# Shaping a minibinder against QslA

A leucine on one of the target's helices lies at the hub of this site, with several binder helices converging on it. The target is QslA, a Pseudomonas antiactivator of the quorum-sensing regulator LasR, and the binder has 92 residues.

Target sequence: MYEYVSVPSAEGSPAIRTPWGDKYAPVIKDGVRCAETWLEGSSLPLWWALSHNRKCHRPGDYQEAFEAGFLLRLQQTLIIRREAVFPINQLRCLSL

Starting binder: GRRRRALRRLAGMSQAELDEFLAELMGILRTRVEEAEERGDEESAERYLEMMSDEEFMEAIGEYVRSPEGRREFRRFKRMVDEYRRRRARRQ

The predicted pose of the binder on its target:
Amino acid sequence: MYEYVSVPSAEGSPAIRTPWGDKYAPVIKDGVRCAETWLEGSSLPLWWALSHNRKCHRPGDYQEAFEAGFLLRLQQTLIIRREAVFPINQLRCLSL
Amino acid sequence: GRRRRALRRLAGMSQAELDEFLAELMGILRTRVEEAEERGDEESAERYLEMMSDEEFMEAIGEYVRSPEGRREFRRFKRMVDEYRRRRARRQ
């Protein structure tokens, strides 16, 4: 039986469901929050921010769940940036 | 709002910074898959590959990355995703 944990959406986006059990929900949300902090202006390199912040959690599935939340928020933000930076203009250019 | 603040770092990157970030992101994901495969953890590998395979994510990376090194890494990234999709299709 699979349970899904919803990764909170960025403003106006639907939540992303992940195949993790409920016990991982707080760790996934912590990963999302850490990614938001990094995106707001951290000077740290991505690999350092991810590797360093995940150390607060037990090795194995918990660290992976943390990374899932972190990486999914980055994914959402890249997709949103694409829409914000390349909106109708990009579609119109392709329709030449 | 929070969406605007979350976009601030990515929107403020030069093209060189964006290329470096994307190469790093792709490298992290690929490394996690490889590490999981080396230890025989198929579930972990599939979780990372599923994240990598998101169609809108792949399209965004392909539009953003410009450097020759980044394009090469993106081709490797795509090959891993394509192999994953083929394996999944065979099991279905």

All structures and binding outcomes here are computed, not measured. Each round is compared with the working design, the best so far. Substitutions are always in the binder, and target residues are marked as such.

## Round 1: lysine in place of Ala11, glutamate in place of Leu25, phenylalanine in place of Arg47

What follows from adding charges and a ring?

Prediction: Binding is weaker. Lys11 reaches target Val85, and Phe47 spreads over target Pro19 and Trp20 but gives up arginine's salt bridge to target Glu64. Glu25 leaves target Leu46 for Leu74, putting a charge against a nonpolar side chain. Either cost may outweigh the new packing.

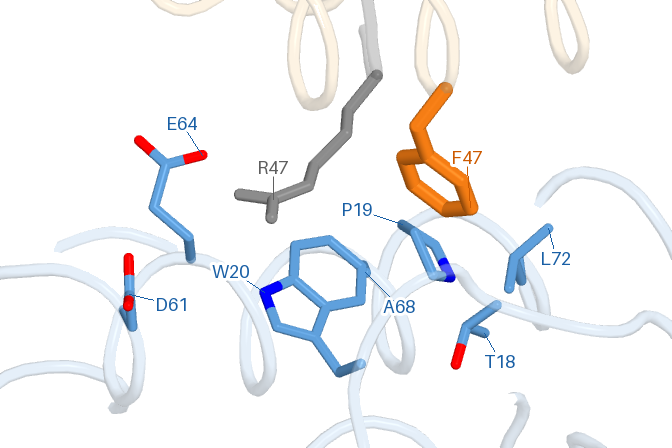
Phenylalanine in place of Arg47 near target Pro19, Trp20 and Glu64, with the old side chain gray, the new one orange and target residues blue. Dashes in these pictures mark polar contacts in a single prediction; some don't hold up in repeat predictions, and the text doesn't count them.

## Round 2: glutamate in place of Phe21, lysine in place of Ser44, tyrosine in place of Phe57

How does a more polar binder fare?

Prediction: It is expected to bind much more weakly. Phe21 nestles among target Trp38, Leu46 and Leu78, a greasy patch that glutamate only grazes and probably suits poorly. Lys44 forms salt bridges with target Asp61 and Glu64, and Tyr57 keeps its predecessor's partners.

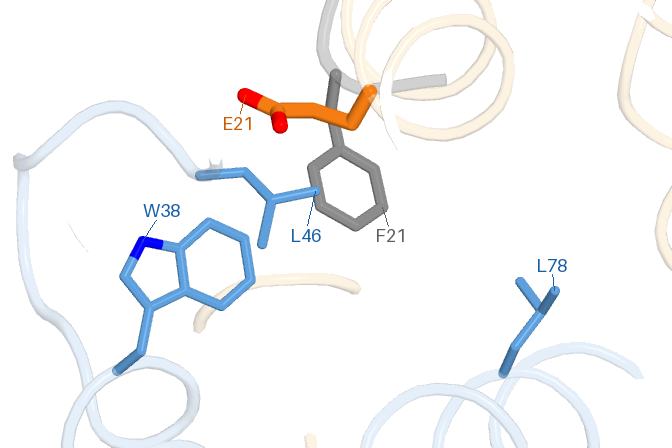
Glutamate in place of Phe21, with target Trp38, Leu46 and Leu78.

## Round 3: phenylalanine in place of Leu22, leucine in place of Phe57, isoleucine in place of Tyr64

What happens when aromatic and aliphatic side chains are exchanged?

Prediction: Binding is greatly reduced. Positions 22 and 57 still touch target Leu78, but Ile64 loses tyrosine's packing and its hydrogen bonds to the backbone of target Leu78 and Arg82. That loss may contribute, though the substitutions are not separated.

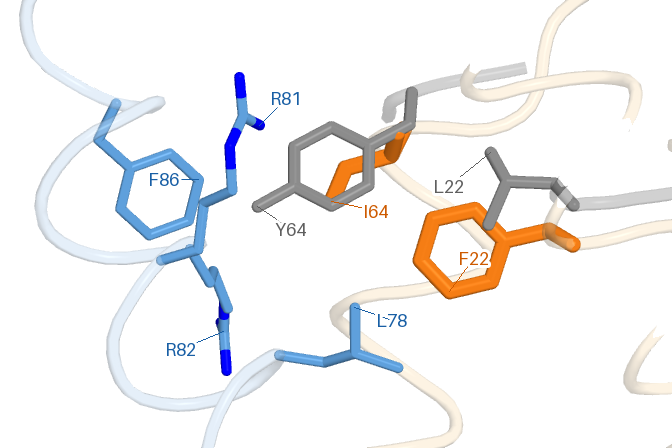
Isoleucine in place of Tyr64 and phenylalanine in place of Leu22, with target Leu78, Arg81 and Arg82.

## Round 4: glycine in place of Arg2, glutamate in place of Tyr64

What does a more acidic binder do?

Prediction: Binding is essentially unchanged. Position 2 hardly engages the target either way. Binder Glu64 trades the ring's contacts for a salt bridge to target Arg81, which perhaps compensates in a way isoleucine cannot.

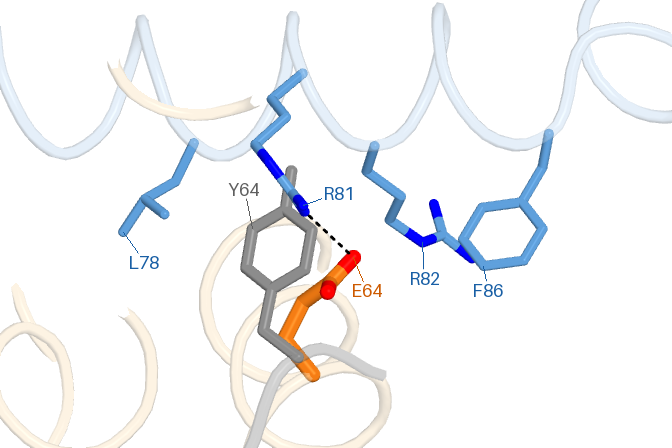
Glutamate in place of Tyr64, with target Leu78, Arg81 and Arg82.

## Round 5: valine in place of Ala6, alanine in place of Glu24

What comes of growing one side chain and trimming another?

Prediction: The pair is harmless. Val6 gains packing against target Glu36 and Leu39, while Ala24 largely lets go of target Leu46 and Trp47. The effects may cancel, or both may be small.

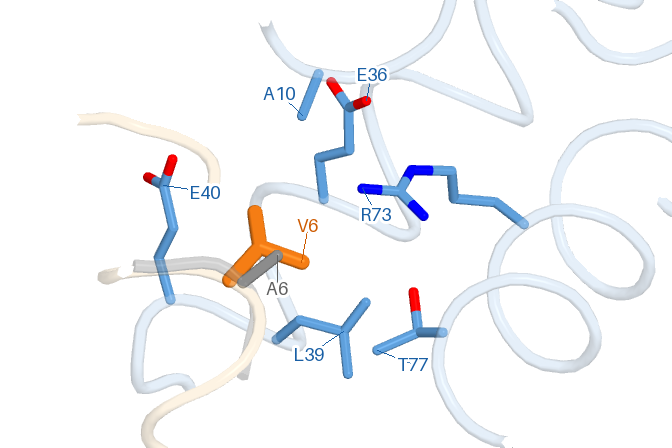
Valine in place of Ala6, with target Glu36 and Leu39.

## Round 6: methionine in place of Arg2, methionine in place of Arg9

How does the first helix respond to less charge?

Prediction: Binding stays about level. Met2 settles against target Glu36. Met9 rests on target Leu39 and Glu40, dropping arginine's hydrogen bonds to the backbone of target Trp38, Ser42 and Leu44, so these appear dispensable.

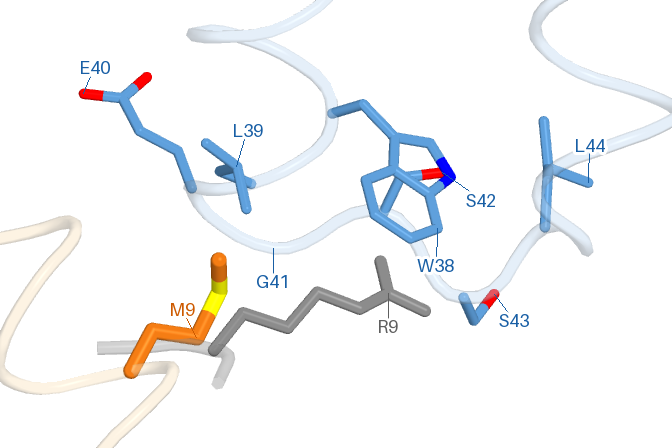
Methionine in place of Arg9, with target Trp38, Leu39, Glu40 and Ser42.

## Round 7: tryptophan in place of Arg9, methionine in place of Leu10, asparagine in place of Phe57

What is the effect of moving a ring between helices?

Prediction: The variant is expected to bind more weakly, and its pose shifts. Trp9 only brushes the target, Met10 loses target Leu39, and Asn57 abandons target Gln75 and Leu78 for Arg17. Thinner nonpolar packing is a plausible cause.

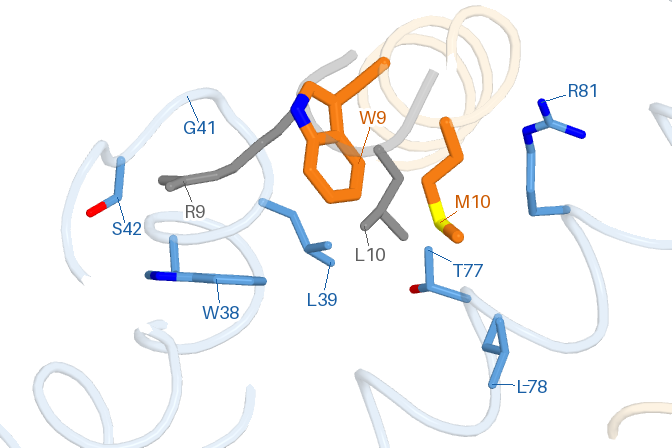
Methionine in place of Leu10 and tryptophan in place of Arg9, with target Trp38, Leu39 and Leu78.

## Round 8: isoleucine in place of Arg9, tyrosine in place of Phe21, lysine in place of Ser44

What follows from relocating a positive charge and a hydroxyl?

Prediction: The combination is harmful. Ile9 sits much as methionine does, Tyr21 loses target Leu46, and binder Glu24 slips off target Trp47. Lys44 again pairs with target Asp61 and Glu64, so extra salt bridges are no guarantee of a gain.

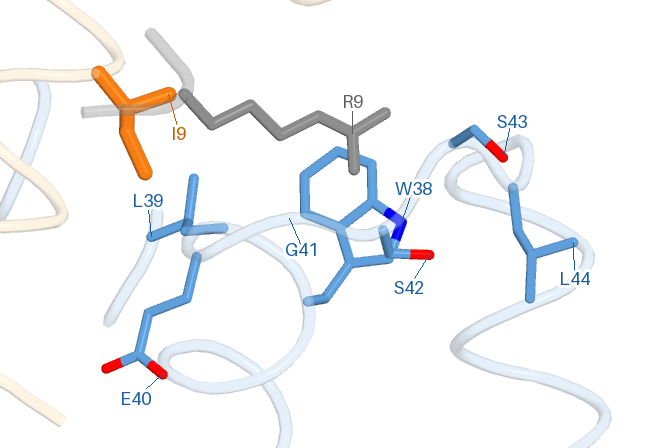
Isoleucine in place of Arg9, with target Trp38, Leu39 and Glu40.

## Round 9: lysine in place of Gly1, valine in place of Arg9

What if the charge moves to the start of the chain?

Prediction: Binding is much the same. Position 1 has no lasting partner, and Val9 leans on target Leu39 and Glu40, again without arginine's side-chain hydrogen bonds. The starting binder is still the working design.

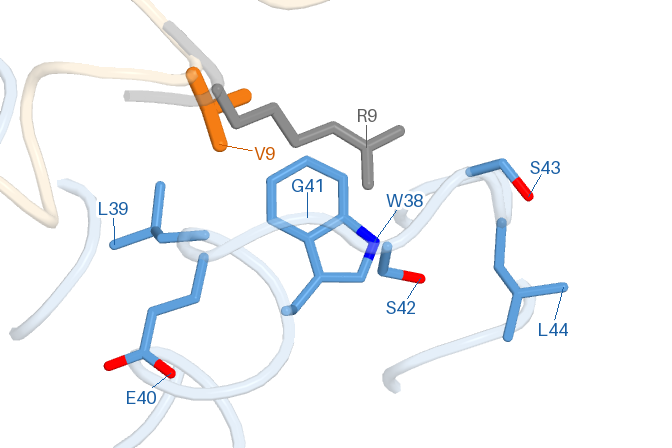
Valine in place of Arg9, with target Leu39 and Glu40.

## Round 10: leucine in place of Ala6, lysine in place of Arg9, tyrosine in place of Leu29

How do two larger side chains and a different base fare?

Prediction: Binding is stronger. Leu6 reaches target Glu36 and Glu40, while Lys9 retains target Trp38, Leu39 and the Ser42 backbone. Where Leu29 merely skims target Leu71, tyrosine lies against it and hydrogen-bonds to target Gln75. That blend of ring and hydroxyl may help, but credit belongs to the trio, which enters the working design.

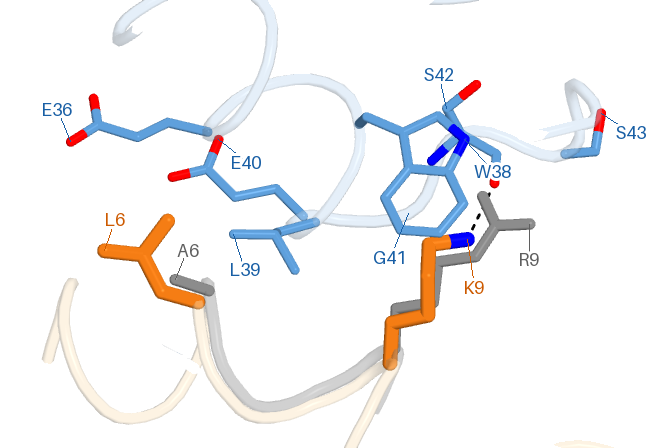
Lysine in place of Arg9 and leucine in place of Ala6, with target Glu36, Trp38, Glu40 and Ser42.

## Round 11: tryptophan in place of Leu22, aspartate in place of Tyr29, tyrosine in place of Met51

What do added bulk and an acid bring?

Prediction: Binding is far weaker, and no reliable pose emerges, so new contacts cannot be read. The original residues cover target Leu78, Leu71 and Leu72, respectively. Large rings might crowd this surface, and aspartate is a poor match for leucine.

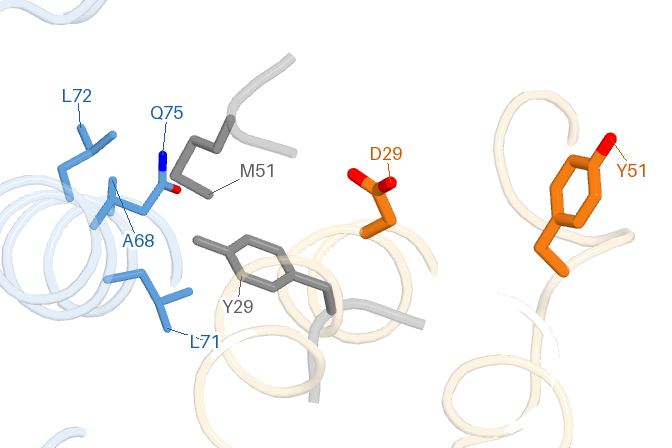
Tyrosine in place of Met51 and aspartate in place of Tyr29, laid onto the earlier design's pose beside target Leu71, Leu72 and Gln75.

## Round 12: histidine in place of Tyr29, methionine in place of Arg47, valine in place of Met51

How does the binder do with smaller side chains?

Prediction: Binding is reduced. His29 keeps target Leu71 but loses the hydrogen bond to target Gln75. Met47 touches target Pro19 and Trp20 without arginine's salt bridges to Asp61 and Glu64, and Val51 no longer reaches target Ala68. Any of these losses could matter.

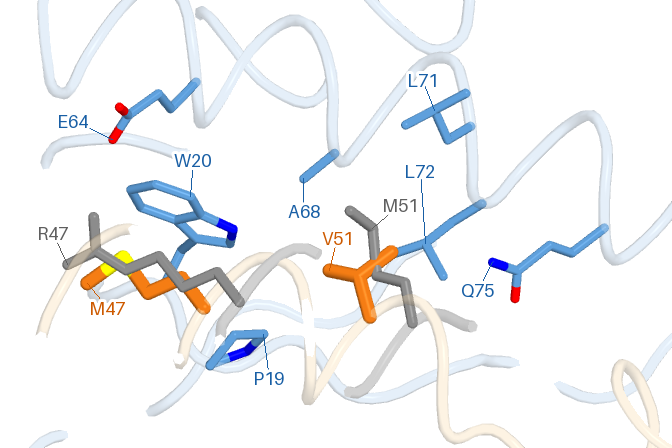
Methionine in place of Arg47 and valine in place of Met51, with target Trp20, Glu64, Ala68 and Leu72.

## Round 13: methionine in place of Glu50, asparagine in place of Asp54

What comes of removing two acids?

Prediction: The variant is expected to bind more tightly. Glu50 has no settled partner, whereas methionine lies against the nonpolar ring of target Pro19. Asn54, like aspartate, stays at the fringe near target Gln75 and Ile79. The new packing may explain the gain, although neither substitution is tested alone. Both join the working design.

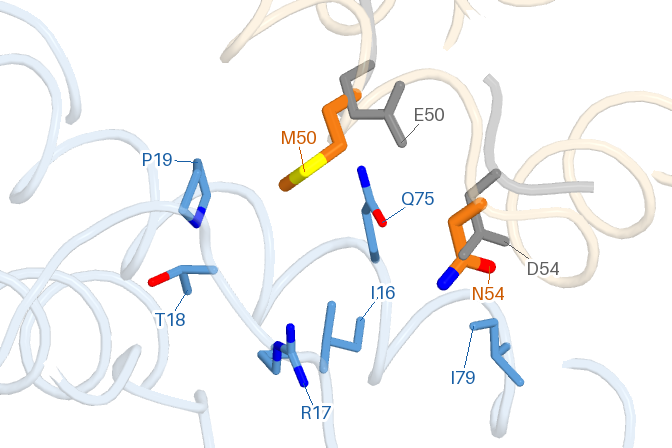
Methionine in place of Glu50 and asparagine in place of Asp54, with target Pro19, Gln75 and Ile79.

## Round 14: isoleucine in place of Leu18, tyrosine in place of Phe57

What do two conservative substitutions do?

Prediction: They are harmful together. Ile18 loses a faint touch on target Arg81, and Tyr57 keeps target Gln75 but trades Leu78 for Ile79. Binder Arg2 also loses its salt bridge to target Glu11. Every variant lacking Phe57 fares worse, hinting that it fits particularly well, though other substitutions always come along.

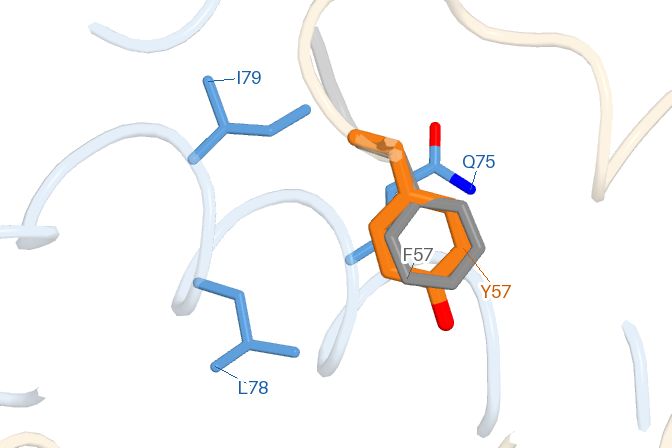
Tyrosine in place of Phe57, with target Gln75, Leu78 and Ile79.

## Round 15: tyrosine in place of Phe21, valine in place of Glu63

What results from adding a hydroxyl and dropping a charge?

Prediction: Binding is about unchanged. This time Tyr21 holds target Trp38, Leu46 and Leu78, suggesting that either ring can serve. Val63 gives up a salt bridge to target Arg82 at no evident cost.

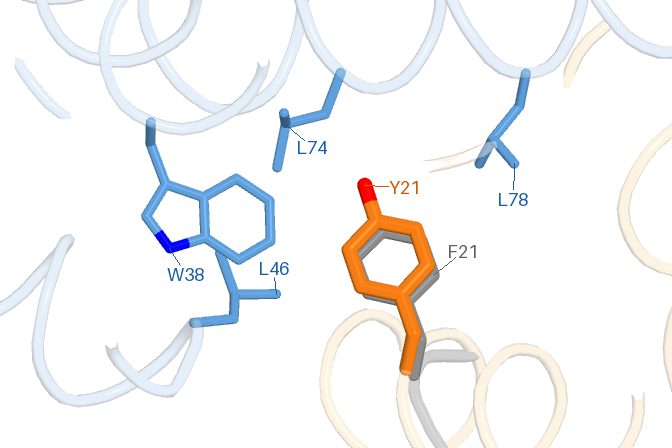
Tyrosine in place of Phe21, with target Trp38, Leu46 and Leu78.

## Round 16: lysine in place of Ile28, phenylalanine in place of Tyr64

And what of adding a charge and dropping a hydroxyl?

Prediction: Binding is weaker. Lys28 loses target Leu46 and brings a charge beside target Leu50. Phe64 extends its packing to target Val85 and Phe86 but lacks tyrosine's hydrogen bonds. Since glutamate is tolerated there, position 64 may favor a polar tip, or Lys28 may be responsible.

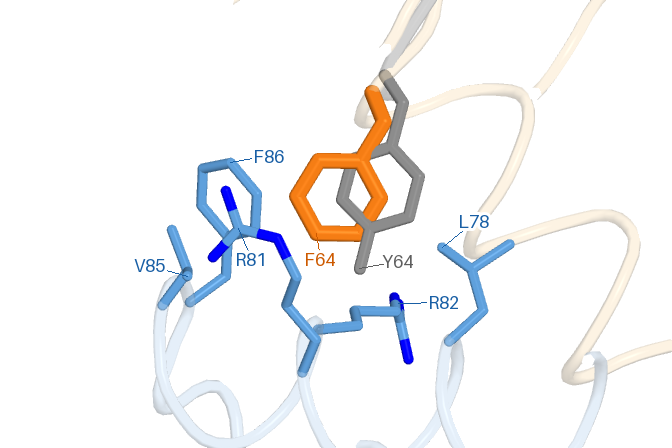
Phenylalanine in place of Tyr64, with target Leu78, Arg82, Val85 and Phe86.

## Round 17: histidine in place of Leu7, asparagine in place of Arg39, tryptophan in place of Arg47

How does this mix of rings and an amide fare?

Prediction: Binding is sharply reduced. His7 loses packing on target Ile80 and Arg81. Asn39 and Trp47 forfeit salt bridges to target Glu64 and Asp61, respectively. Tryptophan covers more of the surface around target Trp20, but apparently cannot offset these losses.

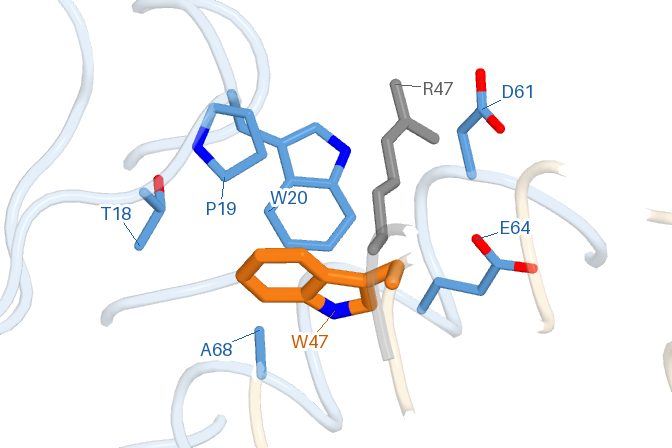
Tryptophan in place of Arg47, with target Pro19, Trp20 and Asp61.

## What QslA wants from a binder

The best design comes from round 13 and carries Leu6, Lys9, Tyr29, Met50 and Asn54. Its modelled interface is confident, and its predicted binding is much stronger than the starting binder's.

Final binder: GRRRRLLRKLAGMSQAELDEFLAELMGIYRTRVEEAEERGDEESAERYLMMMSNEEFMEAIGEYVRSPEGRREFRRFKRMVDEYRRRRARRQ

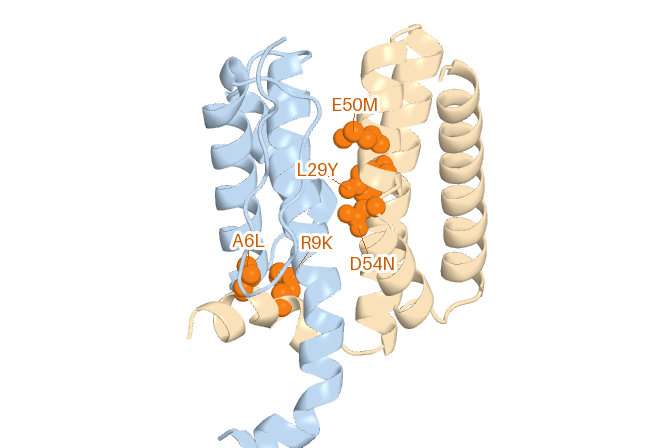
The final complex, with the target pale blue, the binder pale orange and side chains that differ from the start as orange spheres.

The predictions favor nonpolar cover over target Trp38, Leu46 and Leu78, supplied by an aromatic ring at binder position 21, Phe57, Ile28 and leucines at 10, 22 and 25. They also favor binder Leu7 against target Ile80, Tyr29 spanning target Leu71 and Gln75, and methionines at 50 and 51 beside target Pro19 and Leu72. Binder Arg39 and Arg47 suit the acidic patch of target Asp61 and Glu64. Binder position 64 accepts tyrosine or glutamate, and position 9 tolerates several side chains.

The predictions argue against charges on the nonpolar surface, trading Arg47 for packing alone, and replacing Phe57 or Met51. Because substitutions always come in groups, each single-position preference remains an inference.